# An antibody Fv against a helix-turn-helix regulator

Our starting design was an antibody Fv that sat across a helix and a neighbouring loop of its target, a helix-turn-helix transcriptional regulator from a Candidatus Fermentithermobacillaceae bacterium.

Target sequence: MNRFSPSRLRTALQKSGMNQAELAGKMGVSRAALSRILRGLRSPNSRFIAALKRGFPNLPMEYFFEIRPPKEERPGRK

Starting design: VH: EVQLVESGGGLVQPGGSLRLSCAASEFTISSYEMSWVRQAPGKGLEWVSVIFKNGFPLYADSVKGRFTISRDSSKNTLYLQMNSLRAEDTAVYYCARDTLSNVFDYWGQGTLVTVSS VL: DIQMTQPPSPLFASVGDRVTITCRASQSIYTSLAWYQQKPGKAPKLLIYKANNLHSGVPSRFSGSGSETEFTLTISSLQPDDFATYYCQQQNFFYWTFGQGTKVEIK

Co-folded model of the target and the binder:
Amino acid sequence: MNRFSPSRLRTALQKSGMNQAELAGKMGVSRAALSRILRGLRSPNSRFIAALKRGFPNLPMEYFFEIRPPKEERPGRK
Amino acid sequence: EVQLVESGGGLVQPGGSLRLSCAASEFTISSYEMSWVRQAPGKGLEWVSVIFKNGFPLYADSVKGRFTISRDSSKNTLYLQMNSLRAEDTAVYYCARDTLSNVFDYWGQGTLVTVSS
Amino acid sequence: DIQMTQPPSPLFASVGDRVTITCRASQSIYTSLAWYQQKPGKAPKLLIYKANNLHSGVPSRFSGSGSETEFTLTISSLQPDDFATYYCQQQNFFYWTFGQGTKVEIK
């Protein structure tokens, strides 16, 4: 569990029904920073990661991070 | 047509275990978020658990630590392992396909779990 | 947690009536609300998603409206097939919650 996933953040945003401006406001981050992180153009810093709890208080922080799988990992391993 | 078929329900004593299965057809189960939703007799709907496309599970507080959601892509089947069962877990258990919009567009027929001495 | 409240059940109506069922969220869910119909012994069926979008195959007499915290499901002219229980469900956060249901019964 080591890499922040923009894809998981995009999924959470879409499922929340918020637009980017609303999420940025709820998190207390700039809309520009949120947009770049959502697009994968910028890595989040520790303040941004901490702000995710304000944006999504019901999600455990682990949701936003992918375990980097071995190349041999297959669907259905769980 | 998309179909979801639950099985594995039955009568079990408090503290016992059951594993529910949900066989999916006409879609690939790992391409969707999949949920378990339960309904106690004569009561409303209660969400139980979801497994996201990426394999991450979430649980309702009432079942956290006791239930485990999983899937087997080779069998196109969703599972719910239920341990330490309590009388309040008595319900019809539905599996449901979740769209990205958090709506359940297809439901199985349900399987009844009765937890009783 | 976001609680979903539906008015007391049952709601009595006659064939041909305009029926309105309300649902309230304890905090804003924007337009992220779904409606389901359930008949005894059957699984729920999706009617409406994102407050006002009719799901495929649902008769046009069903409609949804509302945003933020107040939502309605309307059946413009009640048919015999519409006597059922109706649940609202919030789509906004990952701990899915349903209203307690509103049963529509014959008057």

Every structure and binding effect here was computed, and none is an experimental finding. Numbering is sequential along each chain; binder residues are marked VH or VL, and unmarked residues belong to the target.

Look first at helical Lys15. It formed salt bridges with VH Glu33 and Asp98 and hydrogen bonds with VH Thr99 and Asn102. Nearby, VL Phe94 packed against Ala12, Lys15, Phe56 and Leu59, while VH CDR2 covered Pro60, Glu62 and Tyr63. We will compare each mutant with the baseline, the best design up to that point.

## VH E33D, VH F56V and VL F93N

With VH E33D, VH F56V and VL F93N, the predicted effect was strongly positive. The shorter VH Asp33 kept the Lys15 salt bridge, and VH Val56 traded Pro60 and Tyr63 for Ile67 while staying on Glu62. Where VL Phe93 had only grazed the target, asparagine hydrogen-bonded through its backbone to Asn58. The whole pose shifted, so no single substitution can take the credit. This mutant became the baseline.

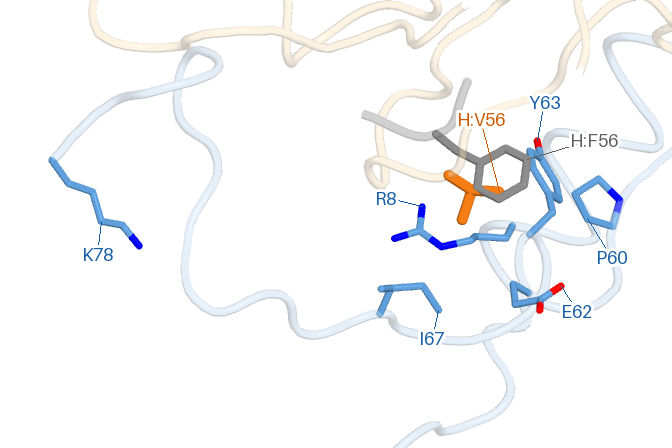
VH F56V near Pro60, Glu62, Tyr63 and Ile67, with the old side chain gray, the new one orange and target residues blue. These views use one predicted model apiece and draw its polar contacts as dashes; the text counts only contacts that most of the models share.

## VH F52I and VH D98Q

The mutant carrying VH F52I and D98Q scored far below the baseline, and no reliable pose emerged. VH Phe52 had lain against Leu59 and Tyr63, and glutamine cannot reproduce the salt bridge from VH Asp98 to Lys15. Either the ring or the charge may have been missed.

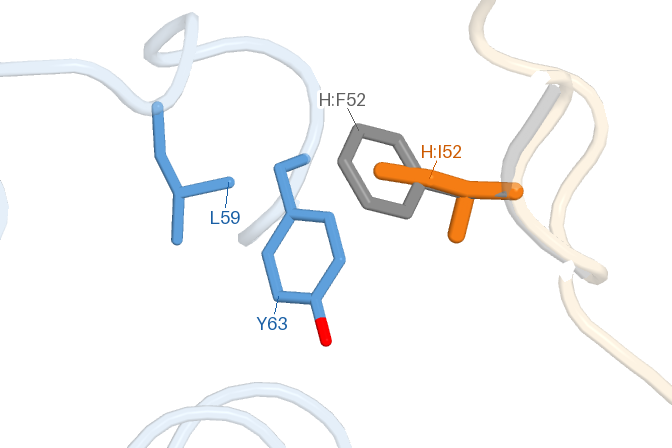
VH F52I, laid onto the baseline pose, beside Leu59 and Tyr63.

## VH L58F and VH D98E

Pairing VH L58F with D98E was expected to hurt badly. The new ring packed on Asn58 and Pro60, which leucine had only brushed, and glutamate kept the Lys15 salt bridge. However, hydrogen bonds from VH Thr99 to Lys15 and VL Lys50 to Gln14 disappeared. Perhaps the larger side chains disturbed the fit along the helix.

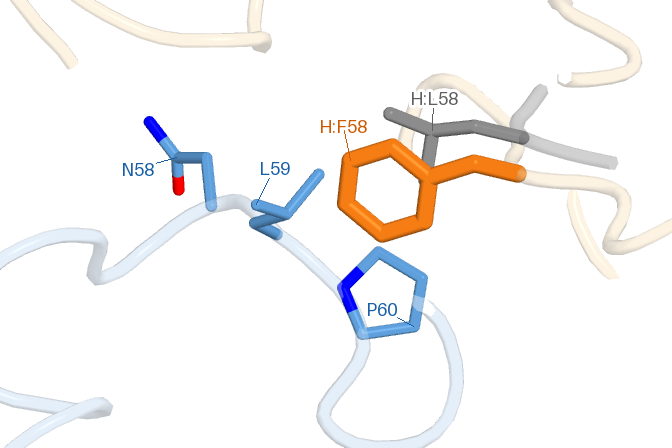
VH L58F beside Asn58, Leu59 and Pro60.

## VH F52W, VL Y30D and VL N93H

VH F52W, VL Y30D and VL N93H together made a far poorer predicted binder, whose placement was uncertain. Tryptophan might have crowded Leu59 and Tyr63, and aspartate put a negative charge where VL Tyr30 had packed on Met18 and acidic Glu22. Histidine also replaced the asparagine bonded to Asn58.

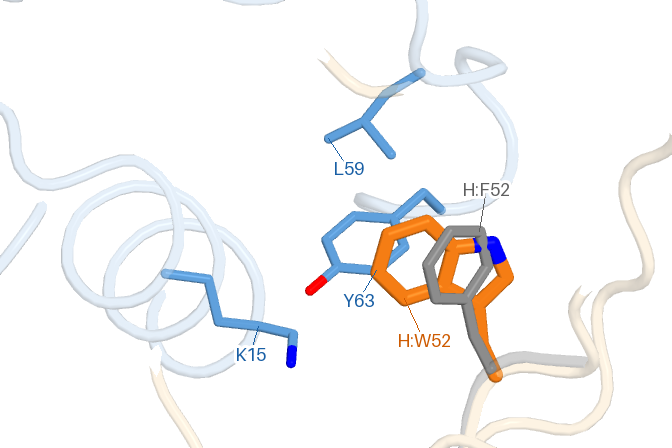
VH F52W, overlaid on the baseline pose, near Lys15, Leu59 and Tyr63.

## VH L100I and VH N102S

Next came VH L100I with N102S, which scored above the baseline. Isoleucine packed on Gln14 as leucine had, while serine gave up asparagine's hold on Lys15. Elsewhere, VH Asn54 gained a hydrogen bond to the Phe65 backbone, and VL Ser32 switched from the Ser16 backbone to that of Lys15. The benefit may therefore have been indirect. Both substitutions were carried forward.

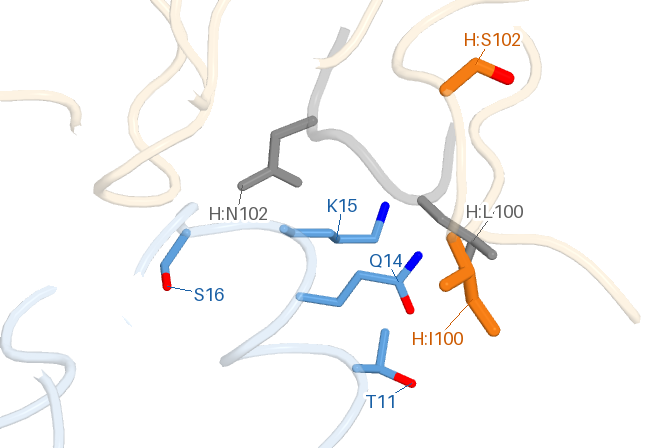
VH L100I and N102S near Thr11, Gln14, Lys15 and Ser16.

## VH F104L and VL N92T

For VH F104L with VL N92T, the predicted effect was essentially neutral. Neither side chain at VH 104 steadily touched the target. VL Thr92 preserved asparagine's hydrogen bond to the Ser16 backbone and added some packing there, but the baseline stayed.

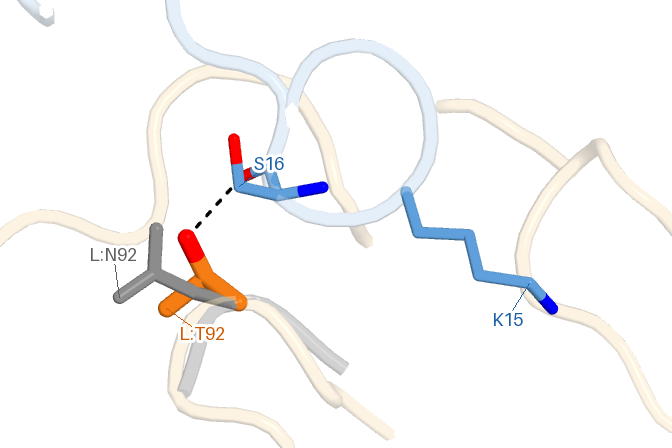
VL N92T beside Lys15 and Ser16.

## VH L58W and VL S32D

Combining VH L58W and VL S32D had a strongly negative predicted effect and left the pose unresolved. Tryptophan may have been too bulky where leucine had skimmed Asn58 through Pro60. Aspartate, unlike serine, ordinarily cannot donate a side-chain hydrogen bond, which could have mattered beside the Lys15 backbone.

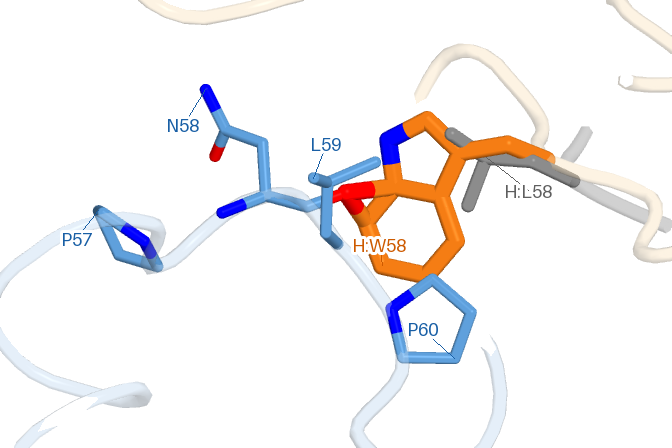
VH L58W, with Pro57, Asn58, Leu59 and Pro60.

## VL Y30W and VL Q91E

The VL Y30W and Q91E mutant scored well below the baseline. Tyrosine had covered Gly17, Met18 and Glu22, whereas tryptophan reached only Glu22. You might expect VL Glu91 to pair with Lys15, yet it hardly touched the residue that glutamine had packed against.

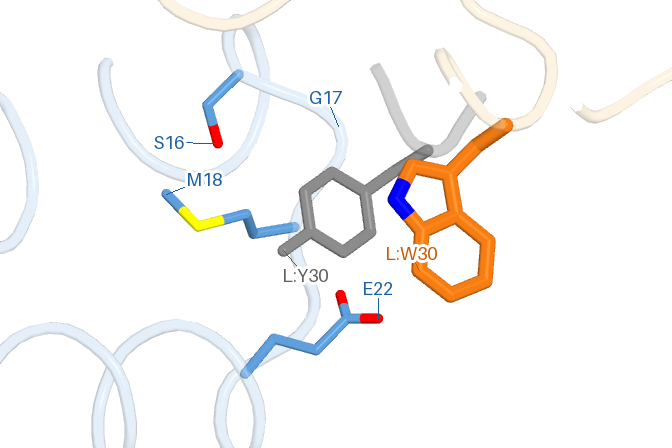
VL Y30W near Ser16, Gly17, Met18 and Glu22.

## VH I100N and VL N93I

VH I100N together with VL N93I gave a much poorer predicted binder. VH Asn100 lost most of isoleucine's packing on Gln14. VL Ile93 dropped the Asn58 hydrogen bond and settled on Ala12, Lys15 and Phe56, while VL Phe94 lost Ala12 and Lys15. The new hydrophobic side chain seems to have displaced its neighbour.

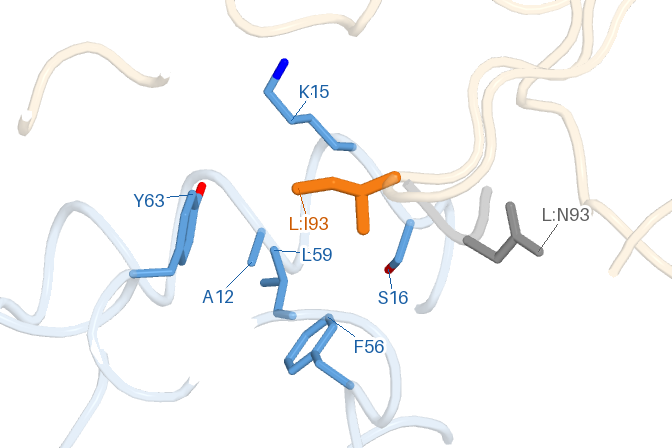
VL N93I near Ala12, Lys15 and Phe56, with the old binder laid onto the new pose.

## VL S32L and VL N93R

We turn to VL S32L with N93R, which was expected to hurt considerably. Leucine kept neither serine's hydrogen bond to Lys15 nor its packing on Ser16. Arginine merely grazed Pro57 and Asn58, without asparagine's hydrogen bond. Both positions thus lost polar contacts and gained little.

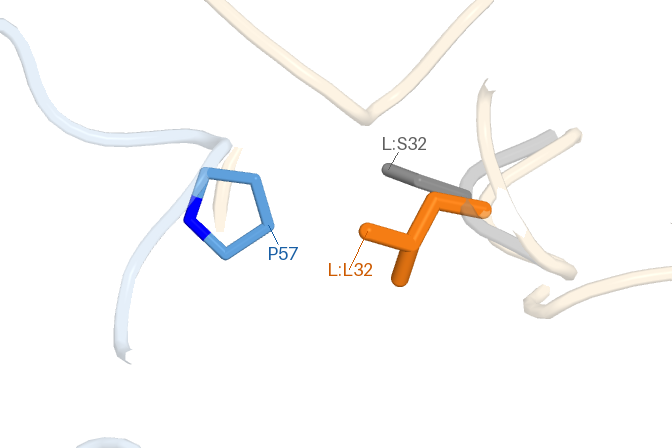
VL S32L and Pro57, with the old binder superposed on the new pose.

## VH F52M, VL N92T and VL Y95L

The predicted effect of VH F52M, VL N92T and VL Y95L was negative. Methionine held Tyr63 but lost Leu59, and VH Asn54 lost its bond to Phe65. VL Thr92 still bonded to Ser16, and VL Leu95 packed on Asn58, which tyrosine had scarcely met. Since N92T had appeared in a neutral mutant, suspicion fell on the other substitutions.

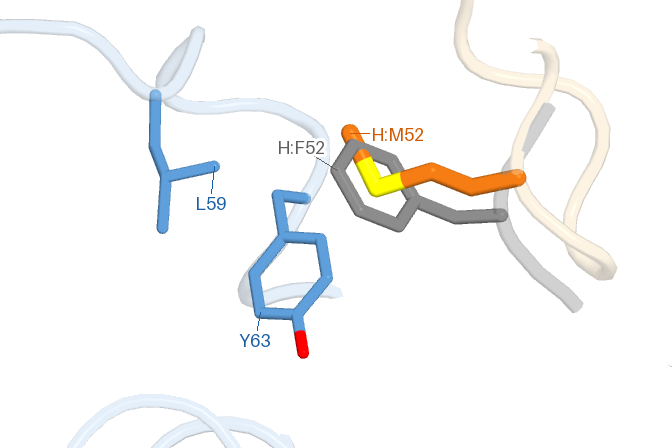
VH F52M beside Leu59 and Tyr63.

## VL S32R and VL Y95L

VL S32R with Y95L produced a better predicted binder. Serine had contacted Lys15 and Ser16; arginine reached farther, hydrogen-bonding to the Gly17 backbone, packing on Gly17 and Met18 in place of VL Tyr30, and forming a salt bridge with Glu22. VL Leu95 again packed on Asn58, and VH Ser102 picked up the Lys15 backbone. Arginine's length and charge plausibly helped, although it was never tested alone. This pair joined the baseline.

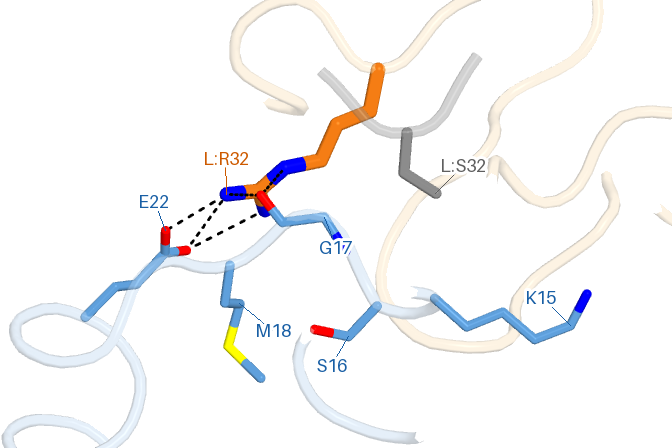
VL S32R near Ser16, Gly17, Met18 and Glu22.

## VH I100Q and VL R32Y

Introducing VH I100Q and VL R32Y was expected to hurt severely, and the complex could not be placed with confidence. Tyrosine lacks the charge that had paired with Glu22, and glutamine put a polar group where isoleucine had packed on Gln14 and Lys15.

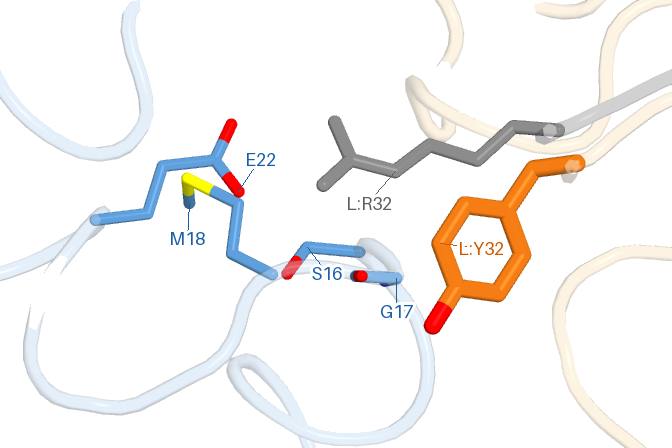
VL R32Y, laid onto the baseline pose, near Gly17, Met18 and Glu22.

## VH D98Y and VL F94V

With VH D98Y and VL F94V, the mutant scored far below the baseline and had no dependable pose. Tyrosine removed a charged partner of Lys15. Valine was probably too small to replace a ring that had spanned Ala12, Lys15, Ser16, Phe56 and Leu59.

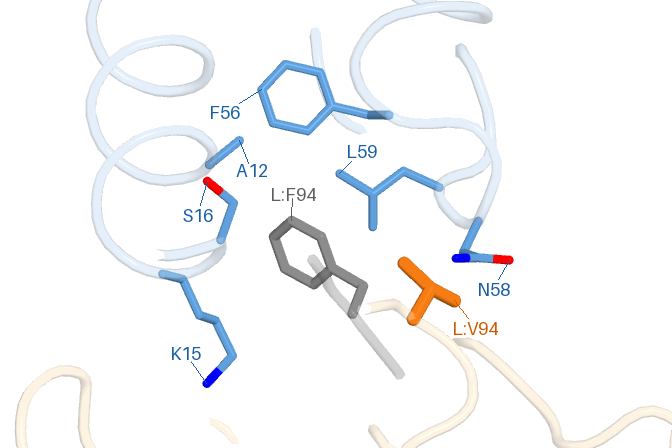
VL F94V, overlaid on the baseline pose, among Ala12, Lys15, Phe56 and Leu59.

## VH L58I and VH S102R

VH L58I plus S102R yielded a poorer predicted binder. Isoleucine packed on Pro60 instead of Asn58. Arginine kept serine's bond to the Lys15 backbone and added packing, but VH Phe52, Asp98 and Thr99 all lost contacts with that lysine. A bulky cation may have unsettled the site.

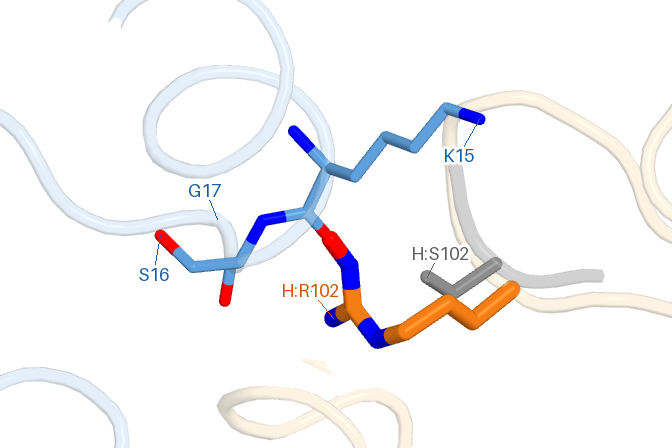
VH S102R beside Lys15, Ser16 and Gly17.

## VH L58T, VH D98L and VL Y30W

For VH L58T, VH D98L and VL Y30W, the predicted effect was negative. Threonine exchanged packing on Asn58 for a hydrogen bond to its backbone, and tryptophan lay on Glu22 as tyrosine had. VH Leu98 made no stable contact, and VH Phe52 and Thr99 lost their contacts with Lys15. The missing salt bridge was a likely contributor.

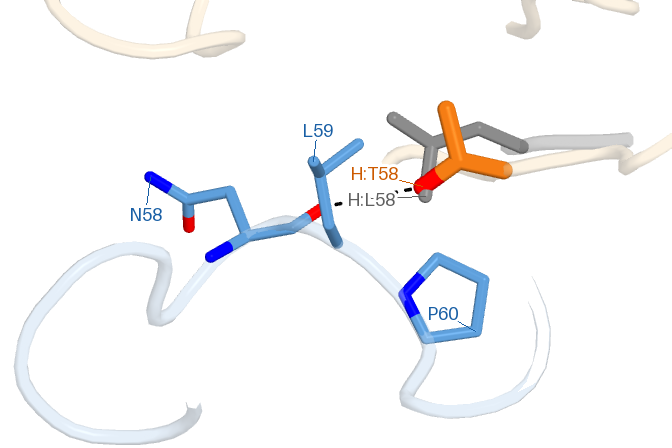
VH L58T beside Asn58, Leu59 and Pro60.

## VH S102W and VL N92S

The combination of VH S102W and VL N92S scored far below the baseline. Tryptophan packed on Lys15 without serine's hydrogen bond, while VL Ser92 bonded to the backbone of Ser16, which asparagine now only brushed. VH Phe52 lost Lys15, VL Tyr30 lost Glu22 and VL Arg32 lost Met18, suggesting that the large ring disturbed the fit.

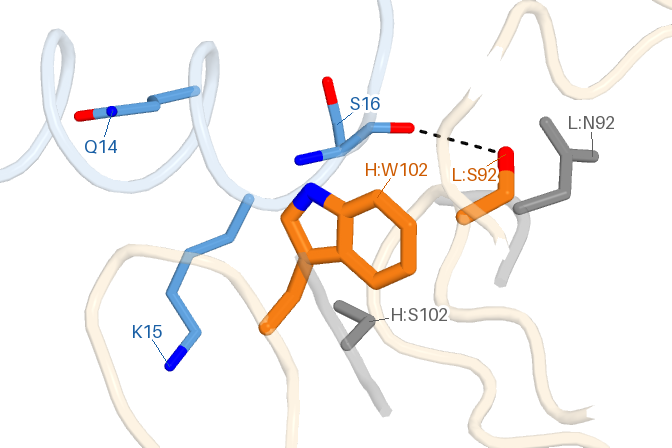
VH S102W and VL N92S near Gln14, Lys15 and Ser16.

## What this target wants

The best design combined VH E33D, F56V, L100I and N102S with VL S32R, F93N and Y95L. It was a far better predicted binder than the start, with a confidently modelled interface.

Final design: VH: EVQLVESGGGLVQPGGSLRLSCAASEFTISSYDMSWVRQAPGKGLEWVSVIFKNGVPLYADSVKGRFTISRDSSKNTLYLQMNSLRAEDTAVYYCARDTISSVFDYWGQGTLVTVSS VL: DIQMTQPPSPLFASVGDRVTITCRASQSIYTRLAWYQQKPGKAPKLLIYKANNLHSGVPSRFSGSGSETEFTLTISSLQPDDFATYYCQQQNNFLWTFGQGTKVEIK

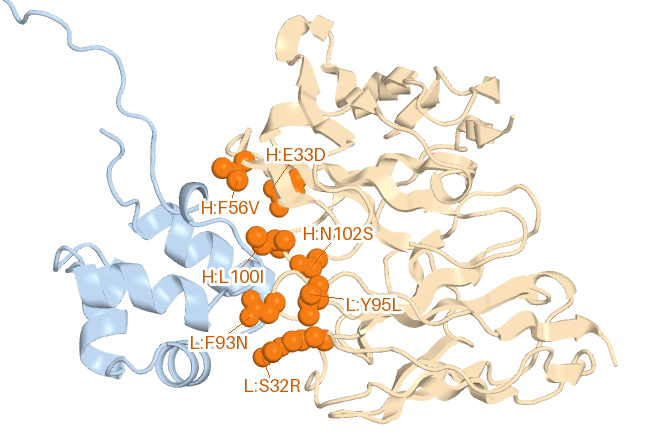
The final complex, with the target pale blue, the binder pale orange and side chains that differ from the start as orange spheres.

Because substitutions came in groups, the lessons are inferences. The predictions favored surrounding Lys15 with aspartates at VH 33 and 98, the backbone of VH Thr99 and a small polar residue at VH 102. They favored phenylalanine at VL 94, between Ala12 and Phe56, and at VH 52, against Leu59 and Tyr63, with compact valine at VH 56 beside Glu62.

Around that core, they preferred isoleucine at VH 100 on Gln14, arginine at VL 32 and tyrosine at VL 30 facing Glu22, and asparagine at VL 93 with leucines at VH 58 and VL 95 along Asn58.

The predictions argued against bulky residues at VH 58 or 102, polar ones at VH 100, and any tested replacement for VH Phe52, VH Asp98 or VL Asn93. Even glutamate at VH 98 appeared in a much poorer mutant, so the models seemed to reward placing the charge precisely as well as having it.